Mutations in a minibinder against an E2/UBC family protein

The target was an E2/UBC family protein from Actinomycetota.

Target sequence: MTDDNLVEYLRGLGLSVEAMQDSGLAPYIVVRNVEVPQGTLAGRICDVAIARCPSVPYVCPPAIHTRPALVEMDMAGPLKTQASSLGAEWQYWSRRFDRAATPQLIWAHVLSVLSEV

Starting binder sequence: RAEKISEEEARSVMRNGEPAVVYRPEDSGGPGSIVIAIVETEDYQYLLIYDEKTKEFFLLRTRRRR

All structures and binding outcomes described here were computational predictions, and none was measured.

1. Y23T+V35Y+R64L scored below the starting design, which remained the parent. Binder Tyr23 had rested against target Phe97 and His109, whereas Thr23 met target Ala108. Binder Val35 had touched target Ala108 and hydrogen-bonded through its backbone to target Ser112, but Tyr35 found no stable contact. Binder position 64 stayed peripheral. The pose shifted, perhaps because the changes in side-chain size spoiled the fit against the target helix.

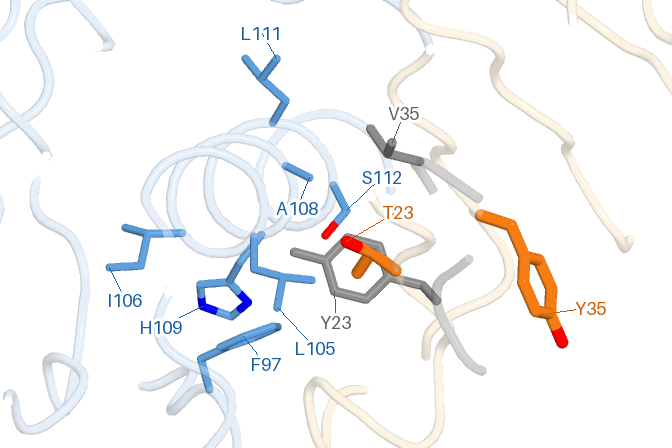
Y23T and V35Y near target Phe97, Ala108, His109 and Ser112, with old side chains gray, new ones orange and target residues blue. These views use one predicted model apiece and draw its polar contacts as dashes; the text goes by what most predictions agree on, which may be fewer bonds.

2. Q45Y reduced predicted binding. On the binder's third strand, Gln45 had hydrogen-bonded to target Tyr9 and leaned on target Leu13. Tyrosine kept only the Leu13 contact, which binder Thr62 lost. Gains elsewhere apparently did not compensate.

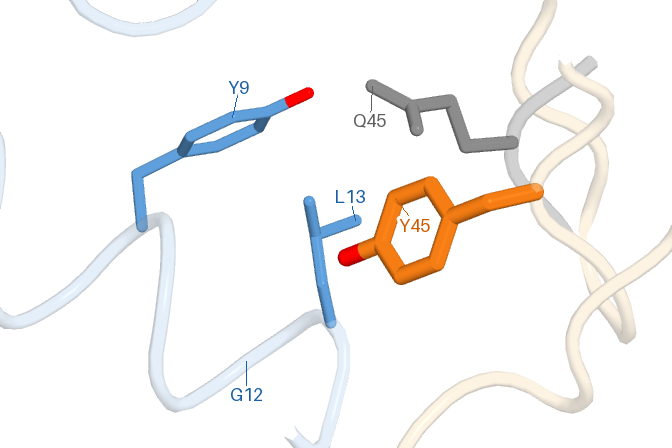
Q45Y beside target Tyr9, Gly12 and Leu13.

3. S33N was computed to be unfavorable. This binder loop residue still touched target Gln38 and Ser115 and kept its backbone hydrogen bond to target Glu116. The backbone bond to Ser115 disappeared, a plausible cost in this pose.

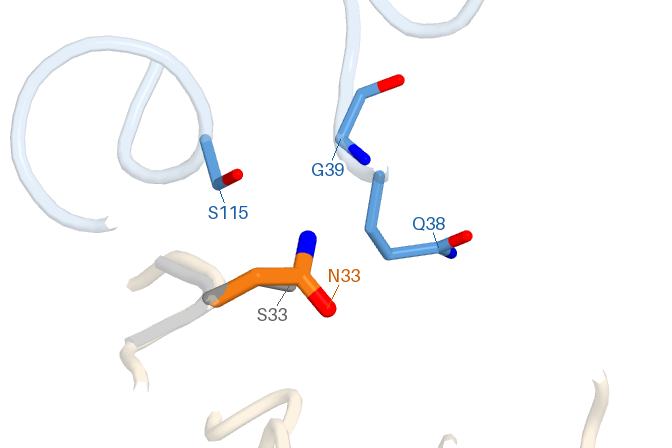
S33N with target Gln38, Gly39 and Ser115.

4. S33A+E40K scored far below the parent. Binder Ser33 had bonded to the target backbone, and binder Glu40 to target Tyr9. The variant could not be placed reliably, so its contacts were unknown and the charge reversal could not be singled out.

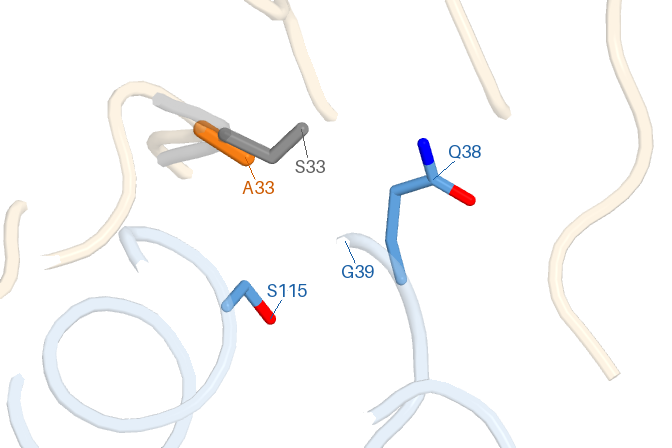
S33A overlaid on the parent's pose, near target Gln38 and Ser115.

5. D27S left predicted binding essentially unchanged and was not kept. Neither aspartate nor serine in this binder loop engaged the target steadily, which probably explained why the charge mattered so little.

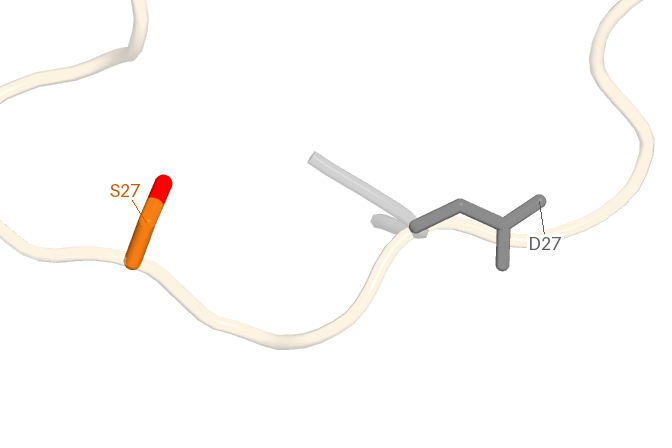
D27S, with the parent overlaid on the new pose and no target residue close enough to draw.

6. E40F+R64E sent computed binding sharply down. Phenylalanine could not reproduce the side-chain hydrogen bond from binder Glu40 to target Tyr9, while binder Arg64 had only grazed target Gly12 and Leu13. No reliable pose emerged to show which mutation mattered.

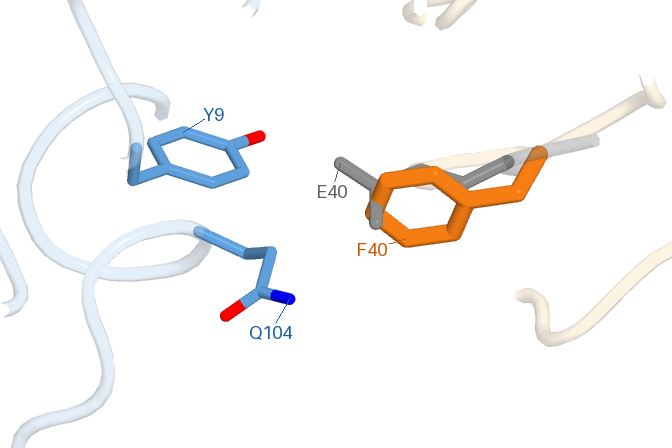
E40F overlaid on the parent's pose, beside target Tyr9 and Gln104.

7. A20V+D51R improved predicted binding and became the parent. On the binder's first strand, Val20 reached target Gln104, where alanine had made no lasting contact. On the third, Asp51 had only brushed target Gln38, whereas the longer arginine hydrogen-bonded to it and to the backbone of target Ser115. The pose shifted: binder Tyr23 gained a hydrogen bond to target His109, and binder Ser33 left Gln38 and Ser115. Extra reach at either mutated site may have helped.

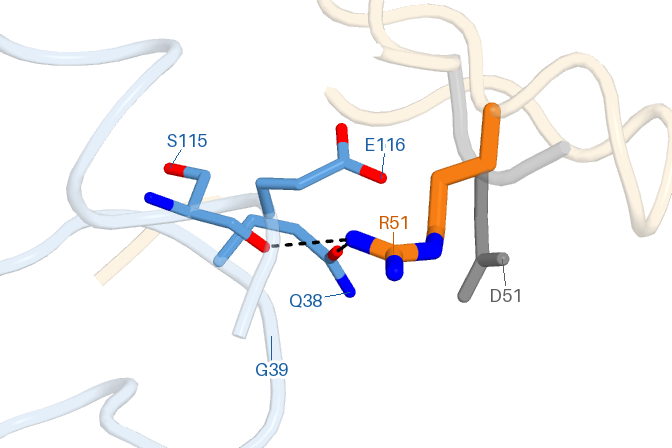
D51R near target Gln38, Ser115 and Glu116.

8. V22K+F58L was computed to be strongly unfavorable. Binder Val22 had skimmed target Arg99 and Leu105, and lysine made no stable contact, possibly repelled by that arginine. Binder Leu58 still touched target Gln38, as phenylalanine had. The binder's N-terminus lost its backbone hydrogen bonds to target Glu35 and Pro37, a loss attributable to neither mutation alone.

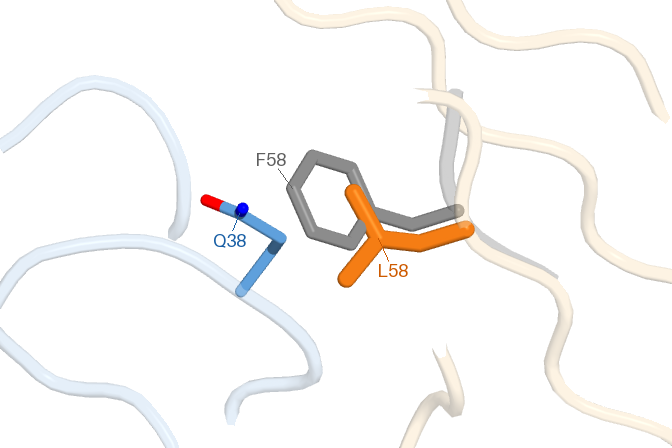
F58L beside target Gln38.

9. F58H scored about level with the parent and was not adopted. On the binder's fourth strand, histidine preserved the packing against target Gln38 and added a hydrogen bond to it, while binder Asp27 lost a salt bridge to target Arg99. Either flat ring seemed to suit this site.

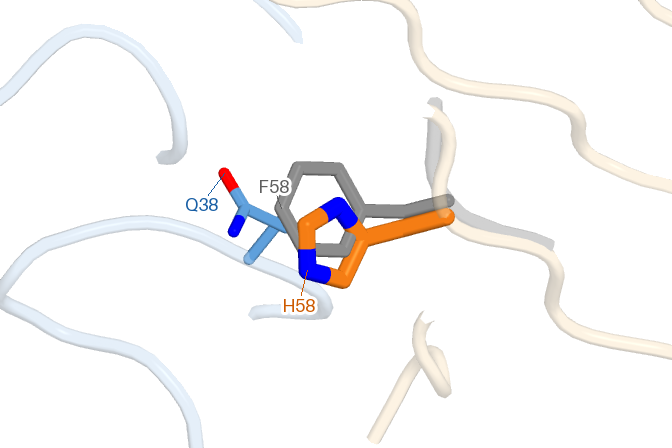
F58H beside target Gln38.

10. R1M raised computed binding and was carried forward. The binder's first residue kept its backbone hydrogen bond to target Glu35 and its contact with target Ala42, and now also met target Gly43. A flexible, nonpolar side chain may have lain more comfortably over these small residues. Elsewhere, binder Ile38 gained contact with target Ala108, and binder Asp27 parted from target Arg99.

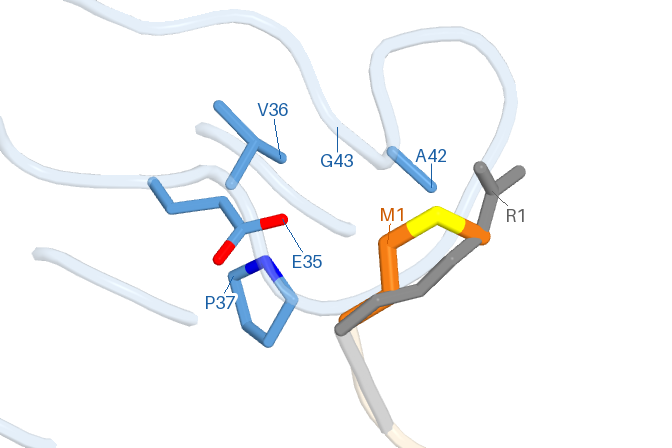
R1M among target Glu35, Pro37, Ala42 and Gly43.

11. A2V+I36L+R64K was expected to be a much weaker binder. Binder Val2 still touched target Pro37 but lacked alanine's backbone hydrogen bond to it, and neighboring Met1 lost its hold. Binder Ile36 had nestled against target Ala108, Leu111 and Ser112, whereas leucine made no steady contact. Binder position 64 remained marginal. Disruption of either the terminus or the helix packing could have explained the drop.

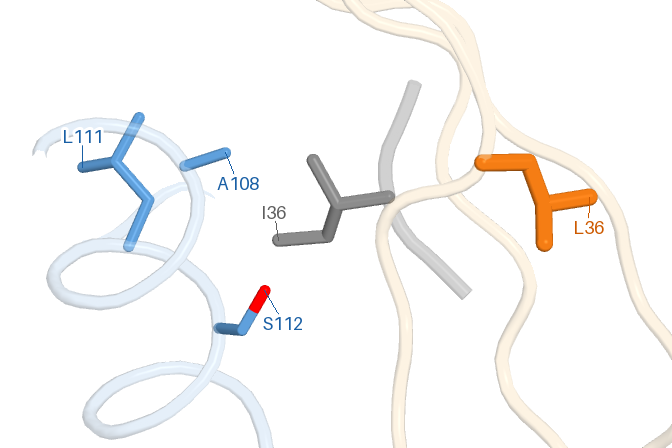
I36L facing target Ala108, Leu111 and Ser112.

12. S33N+Q45S+R64Y scored above the parent and replaced it. Binder Ser33 had by now disengaged, and Asn33 touched target Glu116 and hydrogen-bonded to its backbone. Binder Ser45 gave up glutamine's bond to target Tyr9 and most of its contact with target Leu13, while binder Tyr64 settled on Leu13, which arginine had hardly reached. Unlike in trial 3, S33N had no backbone bond to forfeit, so its effect may have depended on the pose, though its share was not isolated.

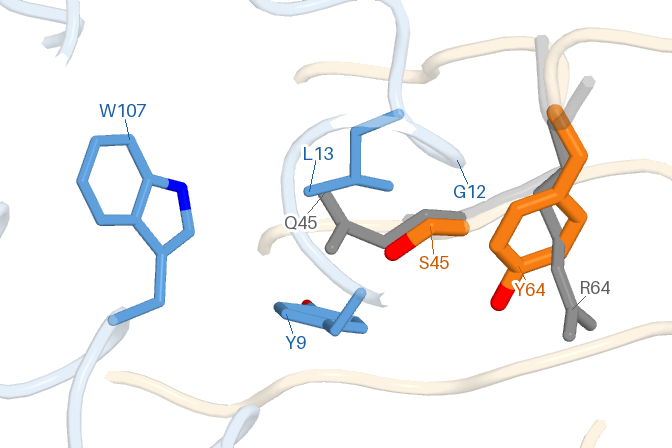
Q45S and R64Y near target Tyr9, Gly12 and Leu13.

13. I36L+F58D+R63K greatly reduced predicted binding. This time binder Leu36 retained isoleucine's contacts on the target helix. Binder Asp58 exchanged ring packing on target Gln38 for a hydrogen bond, and binder position 63 stayed at the fringe. Binder Met1 came away from target Glu35, Ala42 and Gly43. Losing the ring and the terminal contacts may both have contributed.

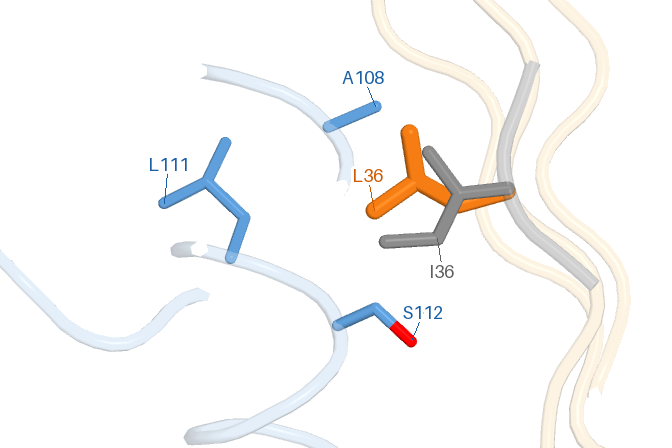
I36L with target Ala108, Leu111 and Ser112.

14. E40D lowered computed binding. In this parent, Glu40 on the binder's second strand both hydrogen-bonded to target Gln104 and lay against it. Aspartate, one methylene shorter, kept only the bond, and binder Asn33 lost its bond to target Glu116. Negative charge alone was apparently insufficient.

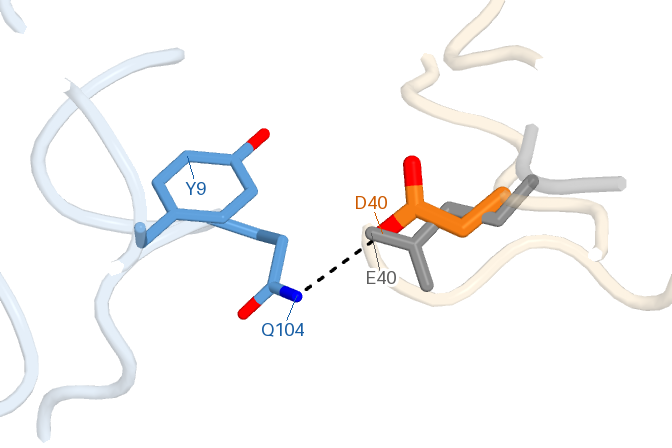
E40D near target Tyr9 and Gln104.

15. Y23S+Y64H was expected to be a weaker binder. Binder Tyr23 had covered target Leu105, Ala108, His109 and Ser112 and hydrogen-bonded to His109; serine held none of these. Binder His64 only grazed target Leu13, where tyrosine had packed. Both mutations probably left less surface buried, despite new contacts from binder Val20 and Val22.

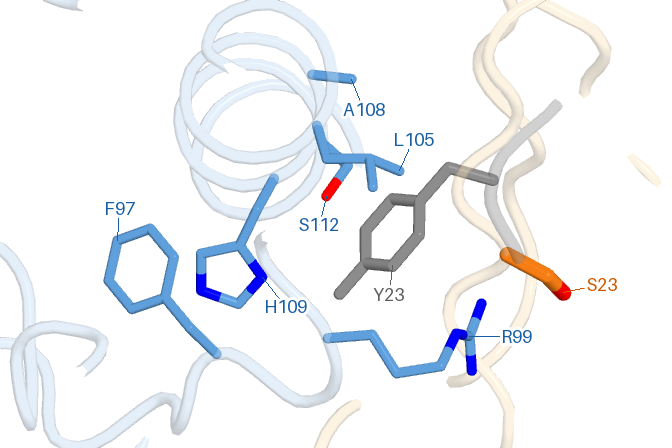
Y23S opposite target Leu105, Ala108, His109 and Ser112.

16. Y23F+P25Y+R51D scored below the parent. Lacking the hydroxyl, binder Phe23 lost the hydrogen bond to target His109, along with contact with target Leu105. Binder Asp51 lost arginine's bonds to target Gln38 and Ser115. Binder Tyr25 kept proline's contact with target Glu116, reached His109 and hydrogen-bonded to target Arg95, but the losses seemed to outweigh these additions.

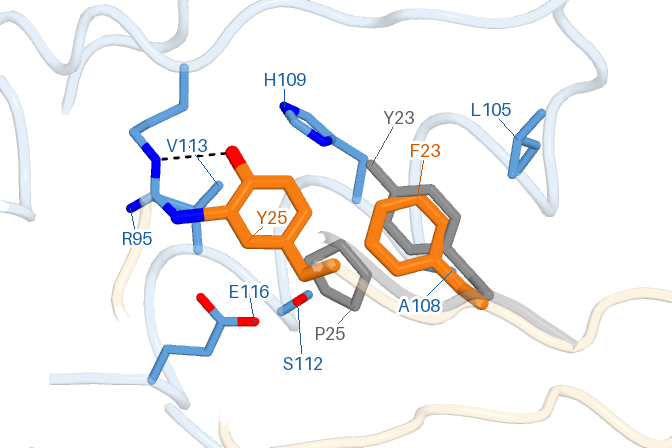
Y23F and P25Y near target Arg95, His109 and Glu116.

17. I38T+Y64F+R65T drove computed binding far down. Binder Ile38 had sat against target Gln104 and Ala108, which the smaller, polar threonine scarcely reached, and the binder's first strand also lost contacts on that helix. Binder Phe64 kept target Leu13 and added target Tyr9. Binder Thr65 kept the backbone bond to target Gly12 and bonded through its side chain too, but lost arginine's packing on target Gly12 and Gly14. Poorer packing at either site was a plausible cause.

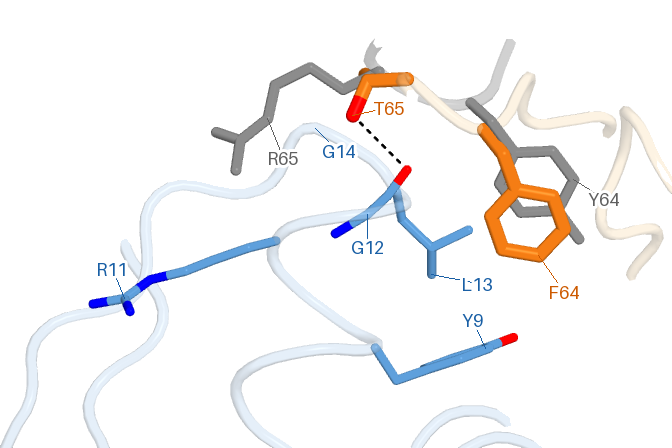
R65T and Y64F beside target Tyr9, Gly12, Leu13 and Gly14.

18. V20I+F58R was computed to be highly unfavorable. Binder Ile20 touched target Gln104 just as valine had. Binder Arg58 traded packing on target Gln38 for a hydrogen bond to the backbone of target Pro37, and binder Met1 lost its contacts. As in trials 8 and 13, removing the ring coincided with a loosened N-terminus, suggesting a link, although other mutations were present each time.

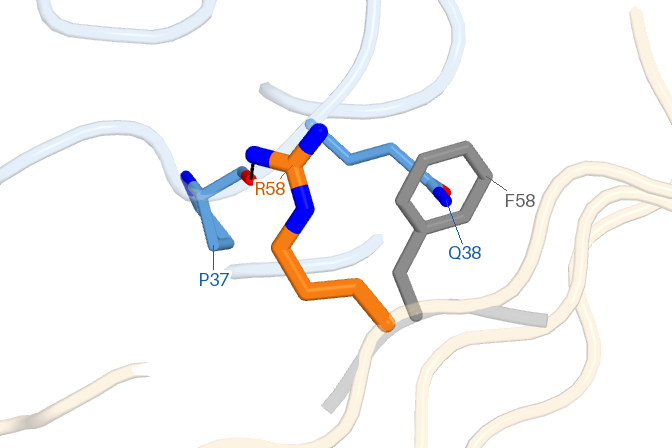
F58R near target Pro37 and Gln38.

19. E40Y reduced predicted binding. Binder Tyr40 kept the hydrogen bond to target Gln104 but not glutamate's packing. Binder Asn33 lost its bond to target Glu116, and binder Ile38 and Arg65 left target Ala108 and Gly14, respectively. Together with E40D, this suggested that glutamate's length and flexibility mattered.

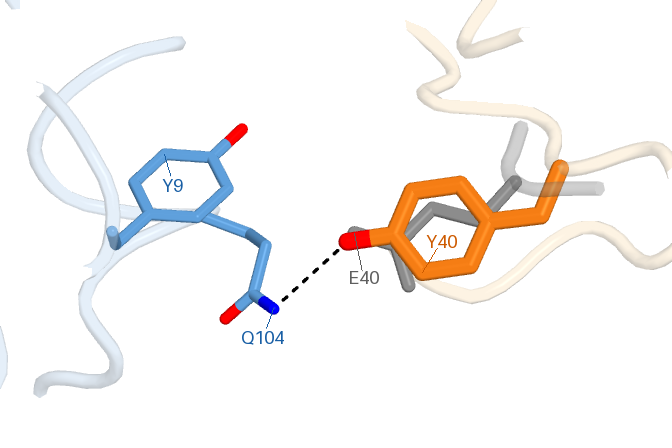
E40Y near target Tyr9 and Gln104.

The best design overall came from trial 12 and carried R1M+A20V+S33N+Q45S+D51R+R64Y. It was expected to be a much stronger binder than the starting design, and its interface was predicted with confidence.

Final binder sequence: MAEKISEEEARSVMRNGEPVVVYRPEDSGGPGNIVIAIVETEDYSYLLIYREKTKEFFLLRTRYRR

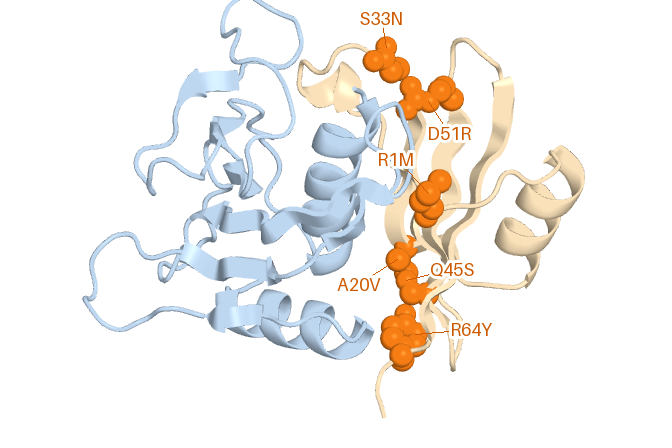
The final complex, with the target pale blue, the binder pale orange and side chains that differ from the start as orange spheres.

The predictions favored a largely nonpolar binder face against the target helix from Gln104 to Glu116. Binder Val20, Val21, Ile34, Ile36 and Ile38 supplied it, with Tyr23 adding a broad ring and a hydrogen bond to target His109. Around target Pro37 and Gln38, the favored design placed binder Leu47, Ile49 and a flat ring, phenylalanine or histidine, at position 58. Binder Met1 and Ala2 held target Glu35 and Pro37 through backbone bonds, and R1M was the only improvement shown by a mutation on its own.

At the edges, the predictions favored polar binder side chains with enough reach: Glu40 for target Gln104, Arg51 for target Gln38 and Ser115, and, in the shifted pose, Asn33 for target Glu116. Binder Tyr64 and Arg65 covered target Gly12 to Gly14. The predictions disfavored replacing binder Glu40 and, on evidence from combined mutations, putting small polar residues at binder positions 23 or 38, removing the ring at 58 or dislodging the N-terminus. Variants that gained a hydrogen bond while giving up established packing usually scored below their parent.